Reshaping a nanobody against an XRE family regulator from Conexibacter

The surface this nanobody covers on the Conexibacter XRE family transcriptional regulator consists of helical segments and adjoining loops. It offers small hydrophobic side chains, exposed backbone and an arginine.

Target sequence: MGTRTLDRRRLDSPHRNPLLERFGLAARRLREERGLTRDAVGVASGLSPVYIGNIERGEVNPTLLTQTRLATGLGIPLDALVAAAFGDDERDR

Starting nanobody: QVQLQESGGGLVQAGGSLRLSCAASGNIFLLNVMGWYRQAPGKEREFVAAIWWNGVTVYADSVKGRFTISRDNAKNTVYLQMNSLKPEDTAVYYCASFAGRYWGQGTQVTVSS

Folding the sequences together gives this model.
Amino acid sequence: MGTRTLDRRRLDSPHRNPLLERFGLAARRLREERGLTRDAVGVASGLSPVYIGNIERGEVNPTLLTQTRLATGLGIPLDALVAAAFGDDERDR
Amino acid sequence: QVQLQESGGGLVQAGGSLRLSCAASGNIFLLNVMGWYRQAPGKEREFVAAIWWNGVTVYADSVKGRFTISRDNAKNTVYLQMNSLKPEDTAVYYCASFAGRYWGQGTQVTVSS
């Protein structure tokens, strides 16, 4: 039986971060809506398909530049990508 | 805001060819990725092909080798060359700008056996 110590530092990690999960889900939905594979987005964005998959699962914290490249590969402006992830919840209350 | 106008649809016999055009106007930053979708009666609209501003292209499996998407950035026009047409290609074809999901009015393509 291990200790019950809570690891507070893991709450700041990219894993299980709700914001990264929401962002990744929105990116995946936008890609799938357009009928694009991760390979196609990868060629257009300069990001590897594996890395795109990591973003879509919320497993990495993409930099602003990475988010911009992803938006280019999806064929949308960055503000539309961010709005798809976050824009409706705070205004609809 | 973007306006899209398709042309080039019509009736063609199986095995024939058609070339669709899509003239686009408006905010050029919303035209970075353009493409074509189609919708047959009783079916969901489906992806056909897309082209990025840098010339990268993607095709649905059902049209690979038969259809070619291209663009003329100076004219803001996207083309779909459709060869070896089959009756199952019969649909309304829609031009699309991927940003904001802007759509044209559609052009009917009918392929007779």

Numbering is sequential along each chain. All structures are computed, and every outcome comes from a prediction of the interface, with nothing measured. Each step mutates the reference, the best design so far.

The first step changes W to Y at position 52, in CDR2. The tryptophan packs against target L36, A44 and G73 and hydrogen bonds to the backbone of T72 and G73. The mutation is predicted to diminish binding. No reliable pose emerges, perhaps because tyrosine cannot reproduce the indole's combination of broad surface and well-placed hydrogen bond donor.

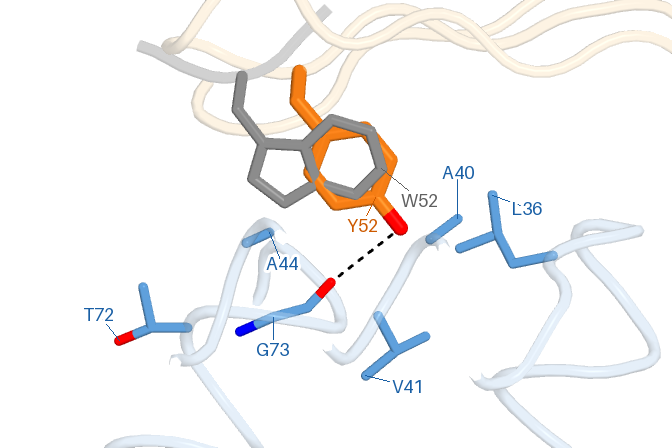
W to Y at position 52 near target L36, A44, T72 and G73, with the old side chain gray, the new one orange and target residues blue. Dashes in these pictures mark polar contacts in a single prediction; the text counts only contacts that most of the models share.

Next comes V to I at position 33, in CDR1, where valine rests on target G75. This variant underperforms in silico and cannot be placed with confidence. Glycine lets a partner approach the backbone closely, so there may be no room for another carbon.

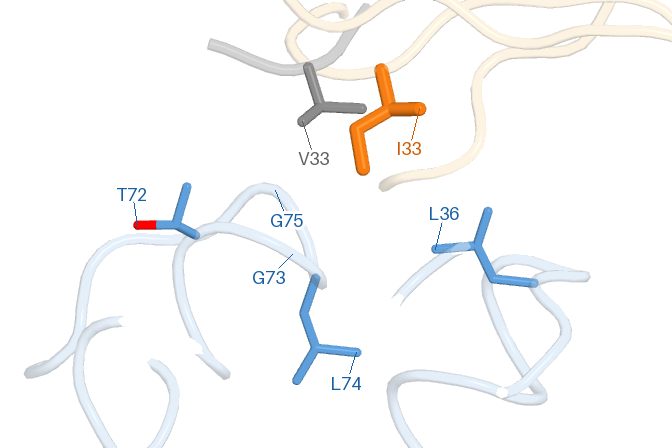
V to I at position 33, near target L36, G73 and G75.

In CDR3, the following step changes G to H at position 100, which only grazes target R34. Predicted binding is about the same, and the reference stays. Histidine packs against R34 and hydrogen bonds to it, but binder V56 loses its contact with target V43, so gain and loss may cancel.

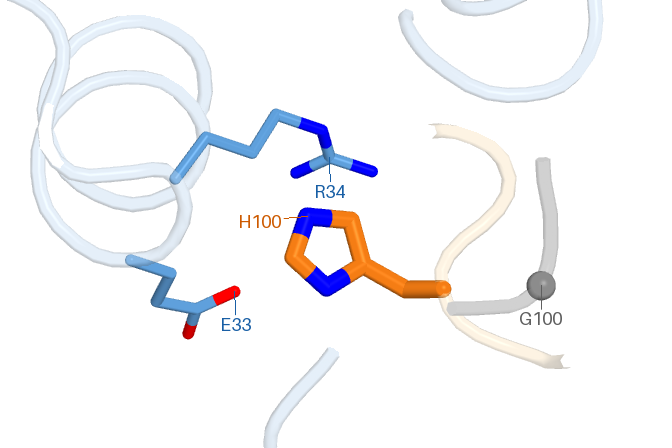
G to H at position 100 beside target E33 and R34, with the old binder laid onto the new pose.

The neighboring mutation is A to T at position 99, whose backbone hydrogen bonds to that of target G75. The variant is predicted to bind worse. Its pose is uncertain, but a branched side chain could plausibly disturb this close backbone pairing.

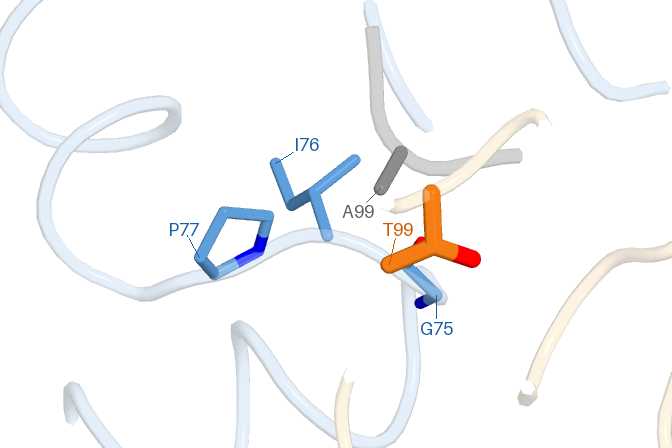
A to T at position 99, near target G75, I76 and P77.

The valine lying on target G75 now changes from V to A at position 33. This is predicted to boost binding and becomes the reference. Alanine still touches G75, and the binder's framework Y37 gains packing against target R34. A shorter side chain may let the surfaces settle closer together.

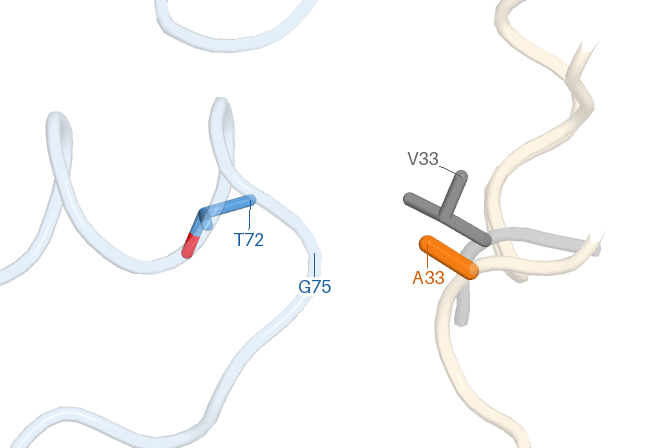
V to A at position 33, near target T72 and G75.

Back in CDR2, V to M at position 58 replaces a residue that packs on target A40 and V43. The variant is predicted to bind far worse, and no dependable complex is found. Methionine is also hydrophobic, but probably too long for this spot against the helix.

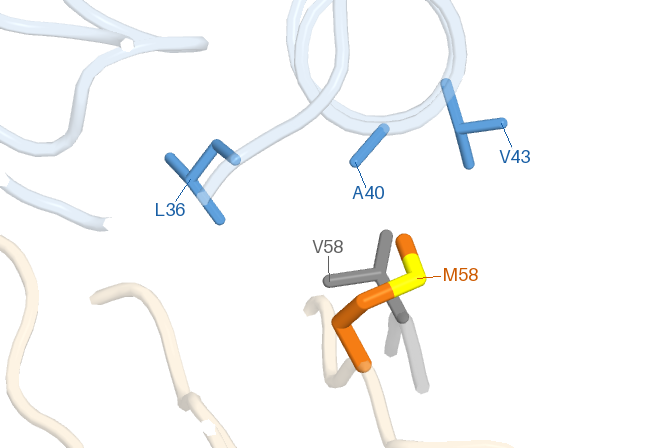
V to M at position 58, near target L36, A40 and V43.

Two mutations then arrive together: F to L at position 98 and A to G at position 99. The phenylalanine packs on target R34, L36 and G75 and hydrogen bonds to R34 through its backbone, while the alanine pairs with the G75 backbone. The pair underperforms badly in silico. With no trustworthy pose, this step alone cannot separate their effects.

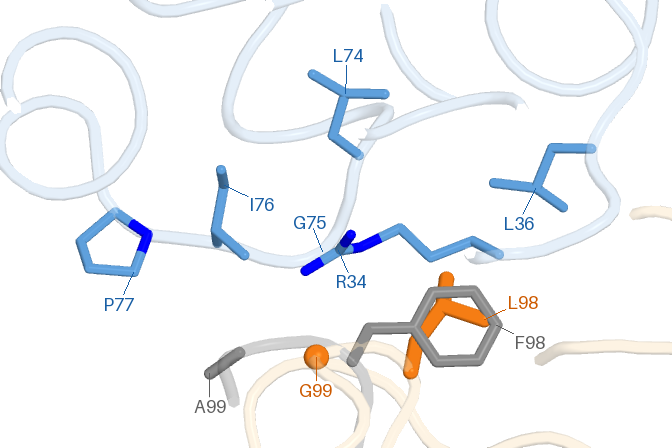
F to L at position 98 and A to G at position 99, near target R34, L36 and G75.

The next step makes only F to L at position 98, removing the same ring from target R34, L36 and G75. It outperforms the reference in silico and replaces it. Leucine keeps the backbone hydrogen bond to R34 and packs only on G75, so the gain may reflect an easier fit. This points to glycine as the problem in the preceding pair, possibly because it loosens the loop.

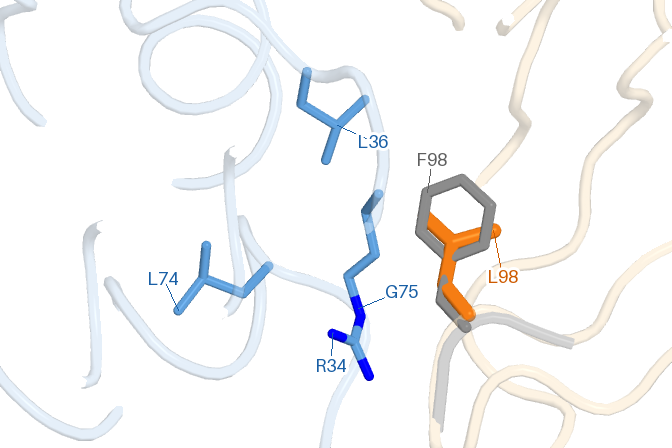
F to L at position 98, near target R34, L36 and G75.

Another step combines T to S at position 57 with R to L at position 101. The threonine just brushes target V43, and the arginine has no lasting target contact. Together they are predicted to boost binding, and both enter the reference. Serine remains marginal, while leucine packs on target E33 and R34. Covering their aliphatic stems and removing a positive charge near R34 could both help, though neither mutation is tested alone.

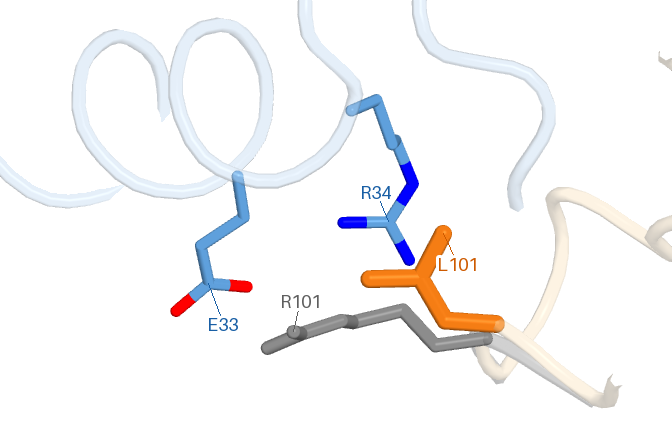
R to L at position 101, beside target E33 and R34.

The contact with target G75 is varied again by A to L at position 33. This is predicted to diminish binding sharply, leaving no credible pose. Alanine improves on valine here while isoleucine and leucine each fall short, which suggests a tight limit on size.

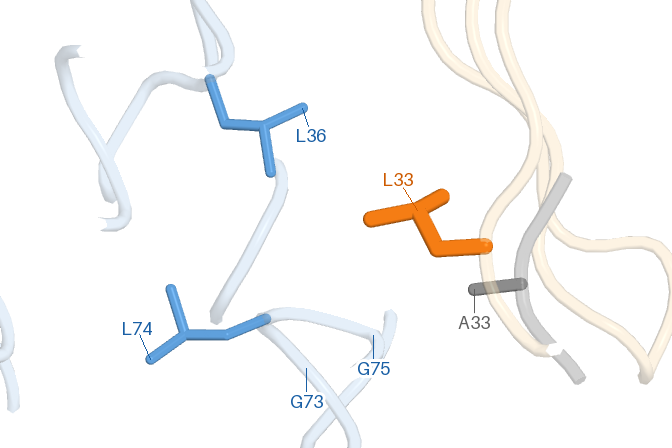
A to L at position 33, near target L36, G73 and G75.

W to P at position 53 is then paired with A to N at position 99. This tryptophan makes no consistent target contact, while the alanine's backbone now hydrogen bonds to both target R34 and G75. The variant is predicted to bind worse. Proline stays off the target and asparagine keeps both bonds, but binder A33 loses G75 and binder L101 loses E33 and R34, suggesting a shifted fit.

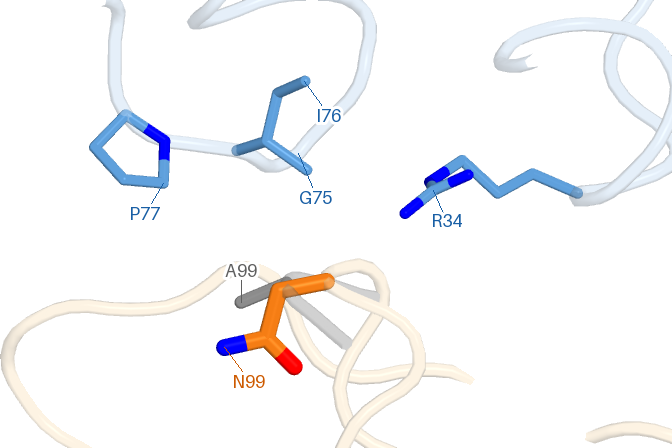
A to N at position 99, near target R34, G75 and P77.

A to N at position 99 is also tried alone, at the same link to target R34 and G75. It underperforms by a wide margin in silico. The same A33 and L101 contacts vanish, as does the backbone bond to G75. Asparagine is therefore enough to disturb the modelled interface; why the version with proline suffers less is unclear.

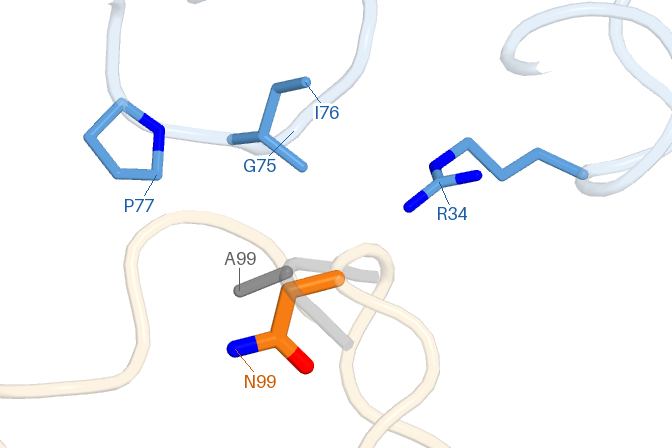
A to N at position 99 as a single mutation, near target R34, G75 and I76.

In CDR1, I to T at position 28 alters a residue with no regular target contact. Predicted binding is essentially unchanged, and the mutation is not kept. Threonine does not engage the target either, which probably explains the tolerance.

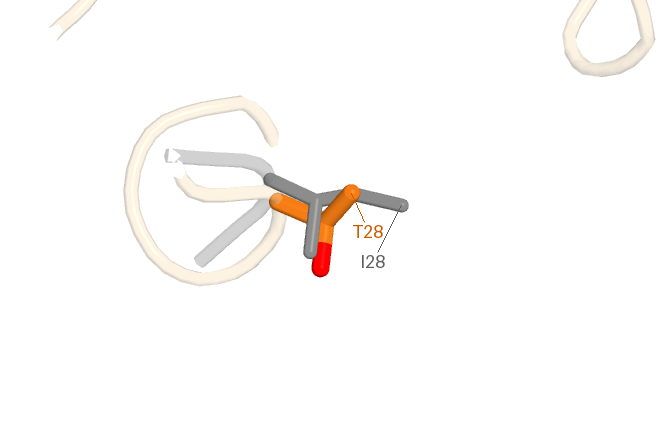
I to T at position 28, with no target residue close enough to be drawn.

The next pair is V to I at position 56 and L to P at position 98. The valine packs on target V43 and A44, and the leucine touches G75 and hydrogen bonds through its backbone to R34. The result is predicted to bind much worse, with no convincing pose. Proline restricts the backbone and lacks an amide hydrogen, making it a suspect, but isoleucine may contribute.

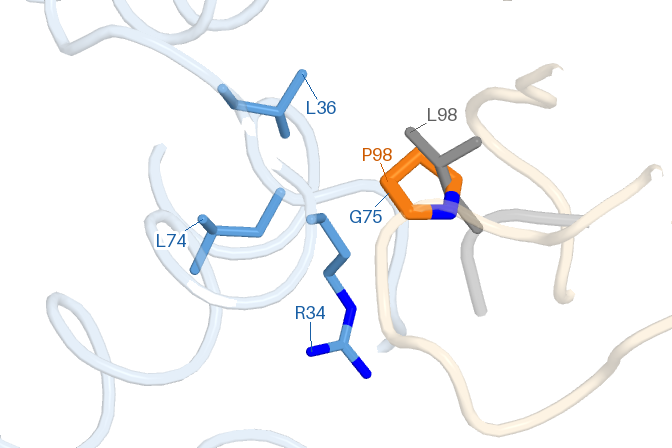
L to P at position 98, near target R34, L36 and G75.

L to P at position 98 also appears with L to K at position 101, replacing the leucines that contact target R34 and G75, and E33 and R34, respectively. This is predicted to diminish binding greatly, and the placement is again unreliable. Proline is common to both pairs, although lysine also puts a positive charge near R34, so the blame cannot be assigned.

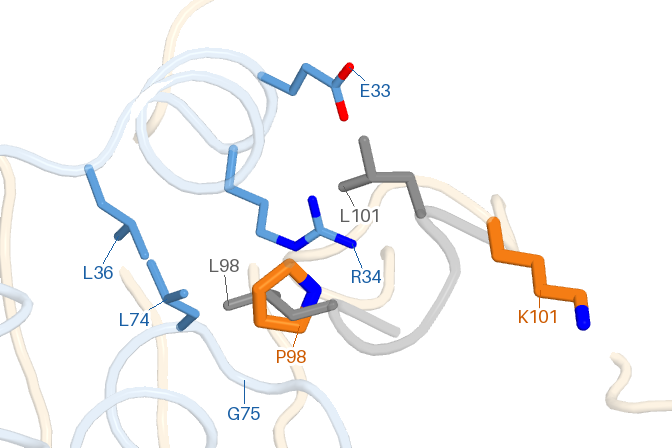
L to P at position 98 and L to K at position 101 near target E33, R34 and G75, with the variant laid onto the earlier design's pose.

A to F at position 99 puts a ring on the residue whose backbone bonds to target R34 and G75. The variant underperforms in silico. Phenylalanine preserves both bonds and adds packing on target I76, P77 and A80, so the contacts do not explain the decline.

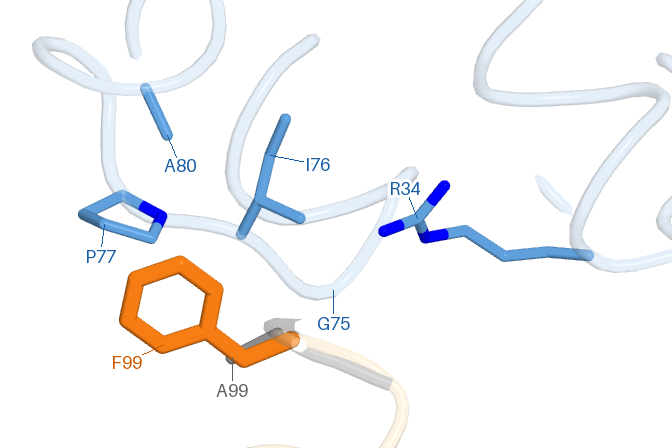
A to F at position 99, near target G75, I76, P77 and A80.

The best design overall carries V to A at position 33, T to S at position 57, F to L at position 98 and R to L at position 101. It has a confidently modelled interface and is predicted to bind far better than the starting nanobody.

Final nanobody: QVQLQESGGGLVQAGGSLRLSCAASGNIFLLNAMGWYRQAPGKEREFVAAIWWNGVSVYADSVKGRFTISRDNAKNTVYLQMNSLKPEDTAVYYCASLAGLYWGQGTQVTVSS

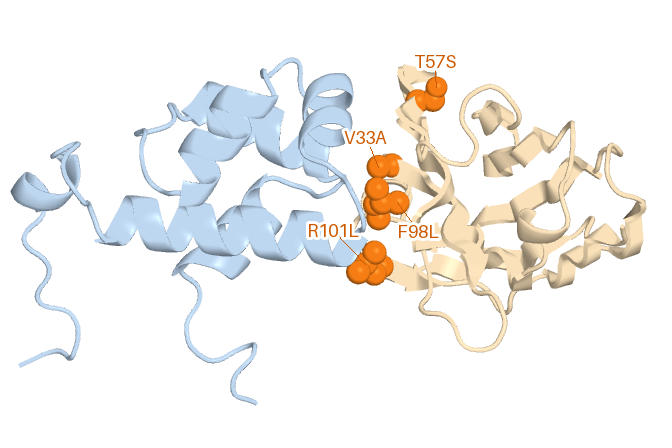
The final complex, with the target pale blue, the binder pale orange and side chains that differ from the start as orange spheres.

For this target, the predictions favor a close fit around R34 and G75. On the binder, that means alanine at position 33, leucine at 98 and alanine at 99, with the backbone at 98 and 99 supplying hydrogen bonds. Leucine at 101, introduced alongside serine at 57, covers target E33 and R34, while framework Y37 and F47 hold the stretch from target R34 to L36. In CDR2, the predictions favor tryptophan at 52, against target A44, T72, G73 and G75, and compact valines at 56 and 58 along the helix bearing A40, V43 and A44.

They argue against larger side chains at binder position 33, tyrosine at 52, methionine at 58, every tested replacement of alanine at 99 and, less certainly, proline at 98. Extra contacts alone do not ensure better predicted binding on this surface, where small side chains that preserve the backbone hydrogen bonds often fare best.